Researcher: This site mixes exposed backbone, hydrophobic side chains and charges of both signs, so a binder has to cover greasy surface while satisfying the polar groups beside it. The target is the XRE-family helix-turn-helix domain of a DNA-binding transcriptional regulator from Flavobacteriaceae, and the binder is an antibody Fv.

Target: MRMQYNRIKSVLEEKEISQKKLSDLMGVSVVTINYWCNQKSQPSIRTLFEISKILEVTPDQLINNKIG

Starting Fv: VH: QVQLVQSGAEVKKPGASVKVSCKASGYTDDDYQIHWVRQAPGQGLEWIGKIEIFDDSKHFNQKFEDRATLTVDRSTSTVYMELSSLRSEDTAVYYCAKEDFSAMDYWGQGTTVTVSS VL: DIQMTQSPSSLSASVGDRVTITCRTSGNVKGLLAWYQQKPGKAPKLLIYNADSLEDAVPSRFSGSGSGTDYTLTISSLQPEDFATYYCQHRYGPNWTFGGGTKVEIK

Backbone model:
Amino acid sequence: MRMQYNRIKSVLEEKEISQKKLSDLMGVSVVTINYWCNQKSQPSIRTLFEISKILEVTPDQLINNKIG
Amino acid sequence: QVQLVQSGAEVKKPGASVKVSCKASGYTDDDYQIHWVRQAPGQGLEWIGKIEIFDDSKHFNQKFEDRATLTVDRSTSTVYMELSSLRSEDTAVYYCAKEDFSAMDYWGQGTTVTVSS
Amino acid sequence: DIQMTQSPSSLSASVGDRVTITCRTSGNVKGLLAWYQQKPGKAPKLLIYNADSLEDAVPSRFSGSGSGTDYTLTISSLQPEDFATYYCQHRYGPNWTFGGGTKVEIK
């Protein structure tokens, strides 16, 4: 099980936004979005701020501050 | 230091194709995107499209979708933009630009493409 | 597709002037808007990303603001090196578009 550093997947589910929709809104491949959601890679901090604007959350809501 | 070096100027006839290269150096990680932007003489900037280096996925301005082709050669860190069925209004400076998913922060020097009969 | 209207298309100003350039979008771009500076014969240079975030090494006299459909680039005290053309660009949705540009000239 991979460590859950970002909360992108959880926030997408809460907002009822698909990974494909986020892909379209950012102009980023769905594969990259899936990698972030599954913790196979992490977005840069700058990119995390962009995701927060799209999802209408604060950047801290996209970070898991309780890892485990 | 990241550098984007583009191929040299091109002169083409209407109906031909042009292929412009953009070689990245000083940074070779594969989680970035290369954009293509053009500027006709005396005109503003026009976004053509982008390629994500990680998996070759592509997004295009609808205007260019049927004439533009983007490819990458990872062994040389080079991205190519090919524009087919050239017209005189395709005369422009063509730029490549690197993005890390938030902004275009590094730009190539530009490649002048002239289409004349 | 989201349309971009940048105004003014040109302006004349003196060194030390406060300069304001606006960018209006036909739909909400959620602050996913960048500003670029371009000097003749040169590639564009990123100034501002995400509406109000200053790119590294860009002088603090540049600032960005706005939300929704209305965005502004401000130069608080124009310097000789700031005479250039400025472009906004949104990156919300599948097509990215630039504004028409604003040329800032010496008065």

Modeller: Every structure and binding outcome here comes from a model's prediction, and none from an assay. H: and L: mark the antibody's heavy and light chains, and unprefixed residues are the target's. Numbering is sequential along each chain.

Researcher: H:D55, in CDR-H2, hydrogen-bonds to S29. What does H:D55→G do?

Modeller: The design ranks about level with the start, which remains the incumbent. Glycine only grazes S29, and H:F54 loses its packing on V31 and Y35. The contacts don't explain why those losses are tolerated.

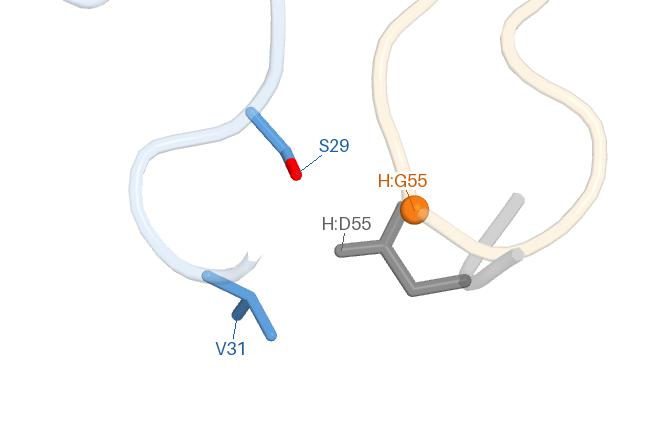
H:D55→G near S29 and V31, with the old side chain gray, the new one orange and target residues blue. These views use one predicted model apiece and draw its polar contacts as dashes; the text follows the consensus of the predictions, so the two can differ.

Researcher: H:H59, also in CDR-H2, brushes G27 and V28. How about H:H59→W?

Modeller: It is predicted to bind far better and becomes the incumbent. Tryptophan lies against G27, V28 and S29, while H:S57 gains contact with S29 and H:F101 stops packing against T47. The broad indole probably covers a loop that histidine could hardly reach.

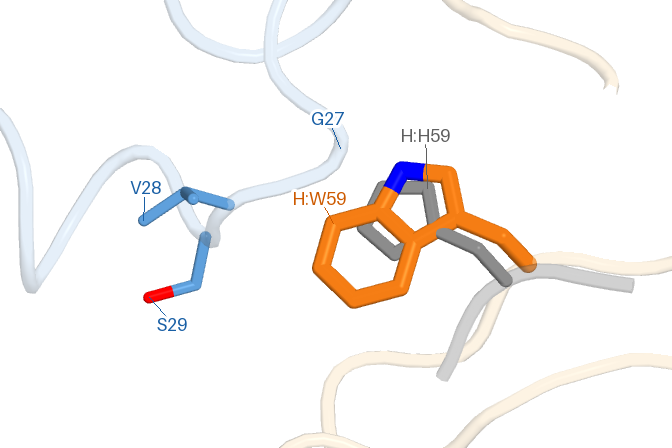
H:H59→W with G27, V28 and S29.

Researcher: L:L32, in CDR-L1, rests against E50, K53 and I54. What happens with L:L32→D?

Modeller: The calculation strongly disfavors it and yields no reliable pose. Plausibly, aspartate gives up hydrophobic packing while bringing negative charge close to E50.

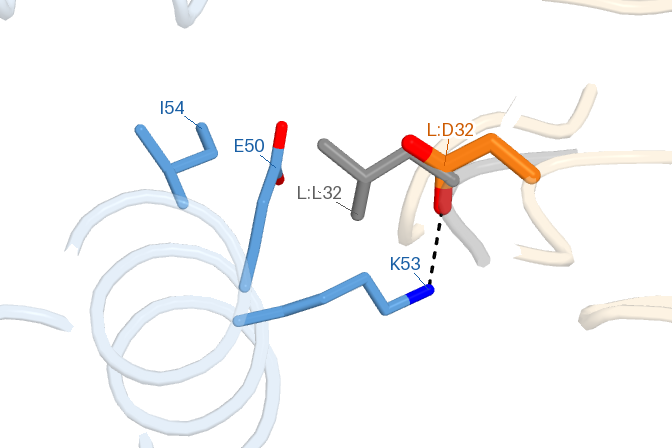
L:L32→D with E50, K53 and I54.

Researcher: The framework residue L:Y49 lies against R46. And L:Y49→R?

Modeller: That ranks lower. The new arginine sits near R46, so repulsion is a likely cause. Elsewhere, H:F101 trades V28 for T47, H:S102 loses its packing on R46 and L:L32 loses E50, although L:R91 gains hydrogen bonds to the backbone of L25 and M26.

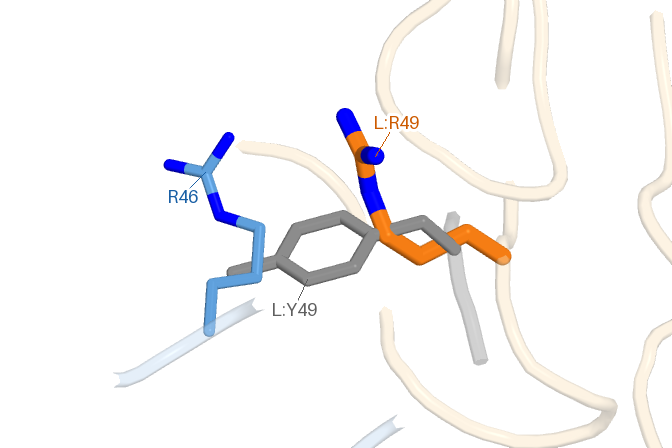
L:Y49→R beside R46.

Researcher: Back at H:D55 and its hydrogen bond to S29, what about H:D55→N?

Modeller: The change is expected to hurt. Asparagine keeps the bond, but H:S57 loses contact with S29. Lost charge alone is a poor explanation, since glycine is tolerated in the starting design, and the cause remains unclear.

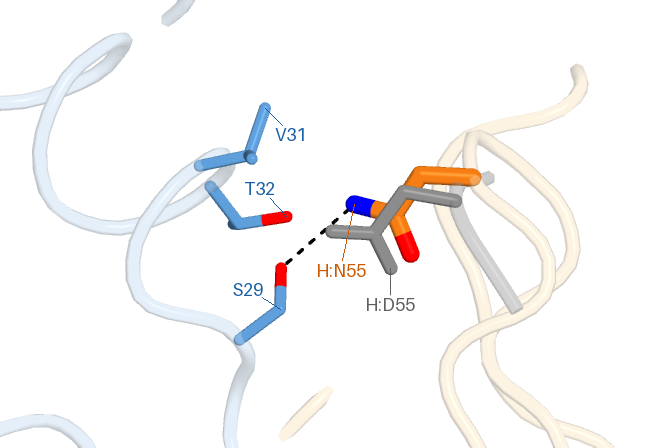
H:D55→N near S29, V31 and T32.

Researcher: L:R91, in CDR-L3, forms a salt bridge with E50. How does L:R91→K fare?

Modeller: It roughly ties, so the incumbent keeps arginine. Lysine preserves the bridge and packs against E50, suggesting that either cation serves.

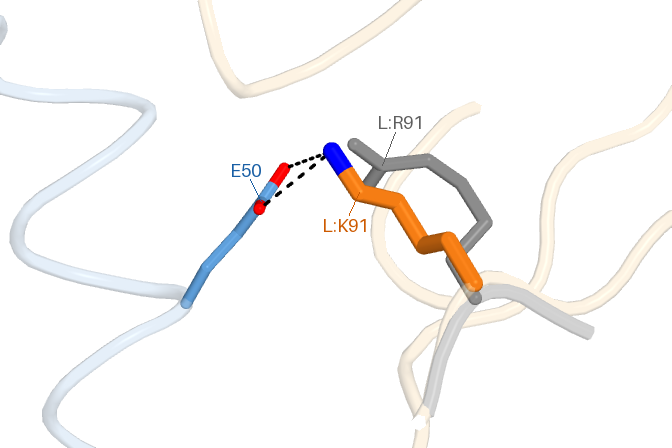
L:R91→K beside E50.

Researcher: What if L:L32, against E50, K53 and I54, takes the change L:L32→E?

Modeller: Predicted binding is far worse, with no pose certain enough to read contacts from. Extra length doesn't rescue an acid here, which fits a need for hydrophobic contact, repulsion by E50, or both.

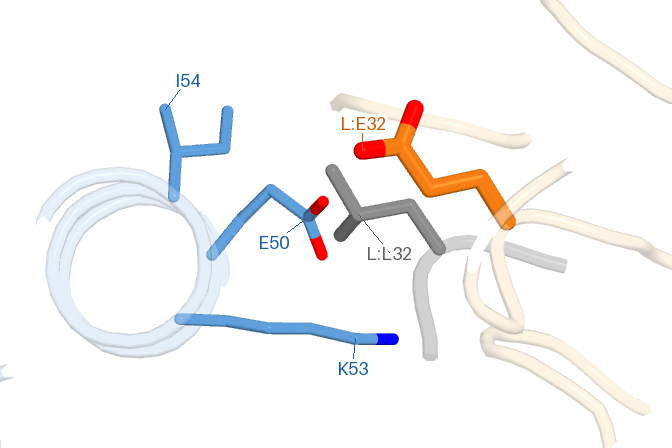
L:L32→E with E50, K53 and I54.

Researcher: H:Q33, in CDR-H1, hydrogen-bonds to the backbone of G27. What comes of H:Q33→H?

Modeller: The ranking hardly moves, and glutamine stays. Histidine packs against V28 in place of that bond, and H:S57 loses contact with S29. The new packing may offset the losses.

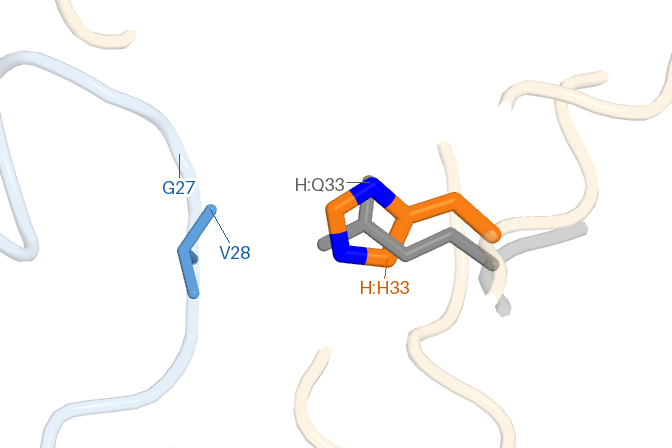
H:Q33→H with G27 and V28.

Researcher: H:S102, in CDR-H3, both touches R46 and hydrogen-bonds to it. What about H:S102→G?

Modeller: It is disfavored by the calculation. Glycine makes no lasting contact, H:F101 shifts from V28 to R46, H:F54 loses Y35 and L:L32 loses E50. New contacts from L:K30 to E56 and from L:R91 to the M26 backbone apparently don't compensate. Serine may help hold the loop in place.

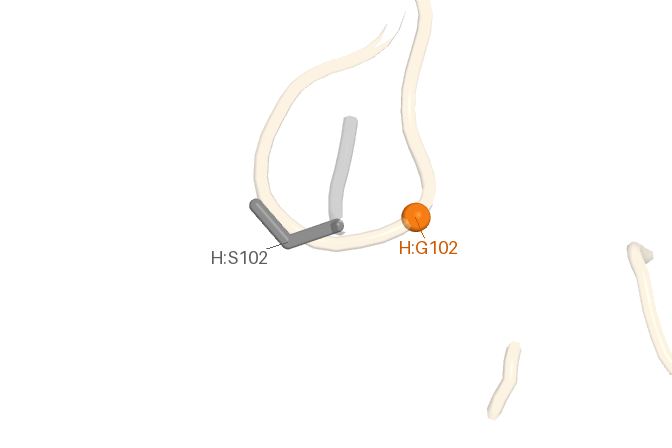
H:S102→G, with the old binder laid onto the new pose.

Researcher: Returning to L:R91 and its salt bridge with E50, what does L:R91→H give?

Modeller: A design predicted to bind worse. Histidine touches E50 and hydrogen-bonds to it, but the salt bridge is gone. Since histidine is mostly neutral and lysine is tolerated, positive charge seems to be what matters.

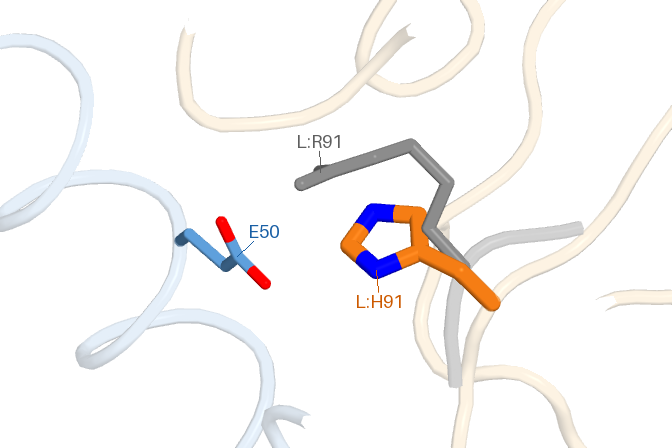
L:R91→H beside E50.

Researcher: H:D31, in CDR-H1, has no consistent contact with the target. How does H:D31→Q rank?

Modeller: Higher, so it joins H:H59→W in the incumbent. Glutamine lightly touches T32 and S41, while H:S57 loses contact with S29. A longer, neutral side chain may suit these hydroxyl groups, though such faint contacts are thin evidence.

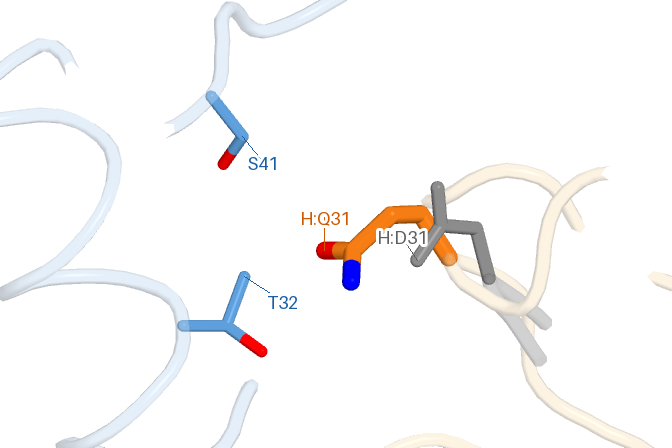
H:D31→Q with T32 and S41.

Researcher: L:W96, in CDR-L3, only skims M26. What follows from L:W96→V?

Modeller: The calculation favors it, and it is carried forward. Valine has no stable target contact, while L:N50 exchanges packing on K53 for a hydrogen bond from its own backbone. Removing bulk may let nearby loops settle, but the contacts give no direct explanation.

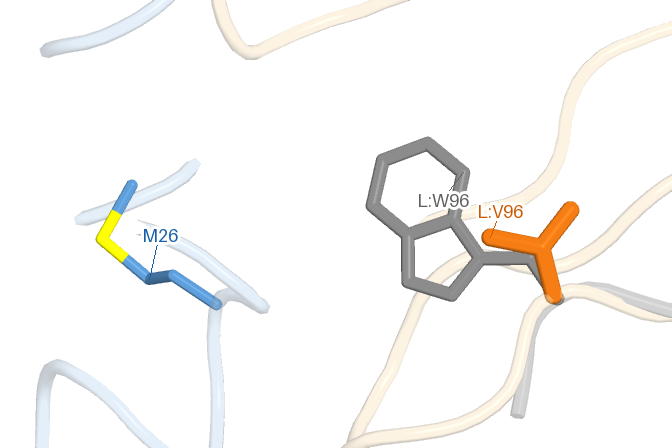
L:W96→V near M26.

Researcher: L:Y92, in the same loop, sits against L25 and I54. And L:Y92→F?

Modeller: Predicted binding is essentially unchanged, so tyrosine stays. Phenylalanine covers the same residues, which suggests that the ring does the work and the hydroxyl is dispensable.

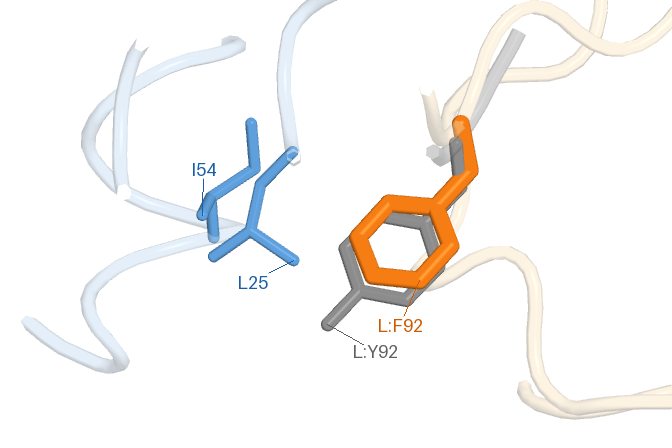
L:Y92→F with L25 and I54.

Researcher: In the incumbent, H:S102 still packs against R46. What does H:S102→L do?

Modeller: It is expected to hurt. Leucine reaches both R46 and E50, but H:D100 loses its backbone hydrogen bond to T47, and L:L32 and L:N50 lose their contacts with K53. With glycine also disfavored, the position seems to need a side chain, but a small or polar one.

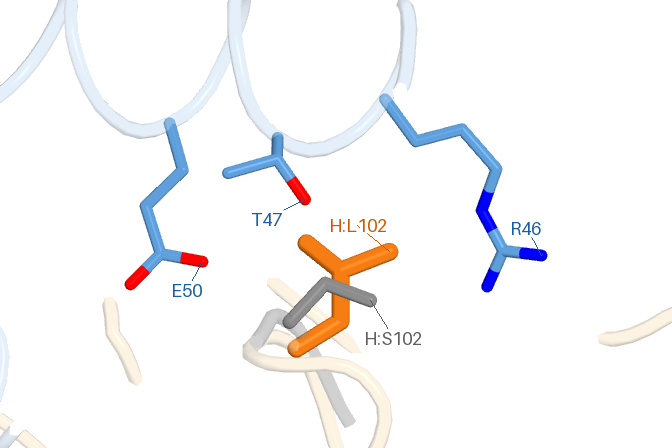
H:S102→L with R46, T47 and E50.

Researcher: H:D100, in CDR-H3, bonds to T47 through its own backbone. How about H:D100→E?

Modeller: The calculation has no real preference, and the incumbent stands. Glutamate keeps the same bond, as is reasonable for a main-chain interaction.

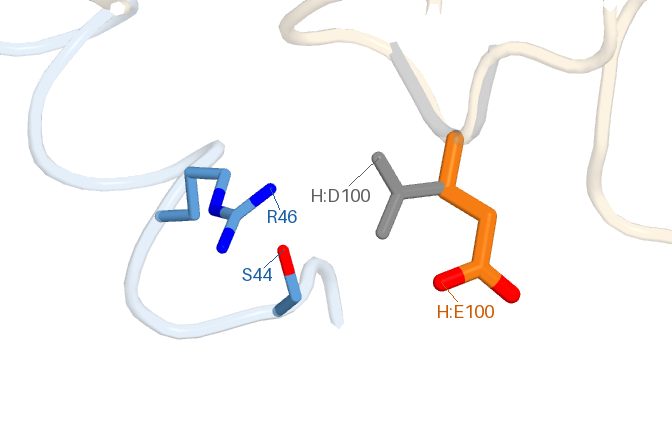
H:D100→E near S44 and R46.

Researcher: H:F54, in CDR-H2, leans on V31 and Y35. What happens with H:F54→M?

Modeller: It ranks about the same and is not adopted. Methionine packs against V31, T32 and Y35, while H:Q31 loses a hydrogen bond to S41 that it makes in the incumbent. A flexible hydrophobic chain can apparently stand in for the ring.

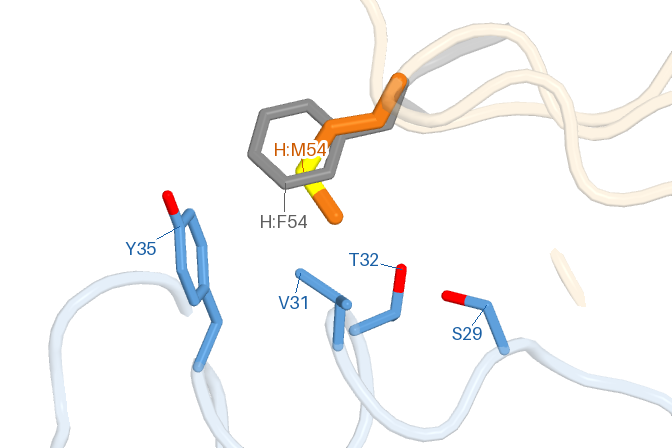
H:F54→M with S29, V31, T32 and Y35.

Researcher: Which design is best overall?

Modeller: H:H59→W + H:D31→Q + L:W96→V, which is predicted to bind far better than the start and has a confidently modelled interface.

Its sequence is: VH: QVQLVQSGAEVKKPGASVKVSCKASGYTDDQYQIHWVRQAPGQGLEWIGKIEIFDDSKWFNQKFEDRATLTVDRSTSTVYMELSSLRSEDTAVYYCAKEDFSAMDYWGQGTTVTVSS VL: DIQMTQSPSSLSASVGDRVTITCRTSGNVKGLLAWYQQKPGKAPKLLIYNADSLEDAVPSRFSGSGSGTDYTLTISSLQPEDFATYYCQHRYGPNVTFGGGTKVEIK

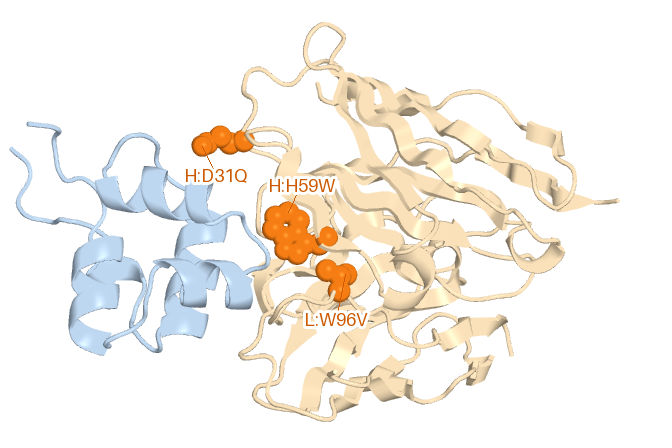
The whole final complex, with the target pale blue, the binder pale orange and side chains that differ from the start as orange spheres.

Researcher: So what does this target want from a binder?

Modeller: The predictions favor a broad aromatic at H:59 over the G27 to S29 loop, surrounded by hydrogen bonds from H:Q33, H:K50, H:E52 and H:D55. They prefer glutamine to aspartate at H:31, and valine to tryptophan at L:96. Hydrophobic packing comes from leucine at L:32, tyrosine or phenylalanine at L:92, and phenylalanine or methionine at H:54. E50 appears to want a cation at L:91, and R46 is suited by tyrosine at L:49 and serine at H:102.

The model also has H:F101 against V28, T32 and W36, H:D105 and L:E55 bridging to R46, and L:K30 bridging to E56, though no change tests these. The predictions weigh most heavily against acids at L:32, and also against arginine at L:49, histidine at L:91, asparagine at H:55, and glycine or leucine at H:102.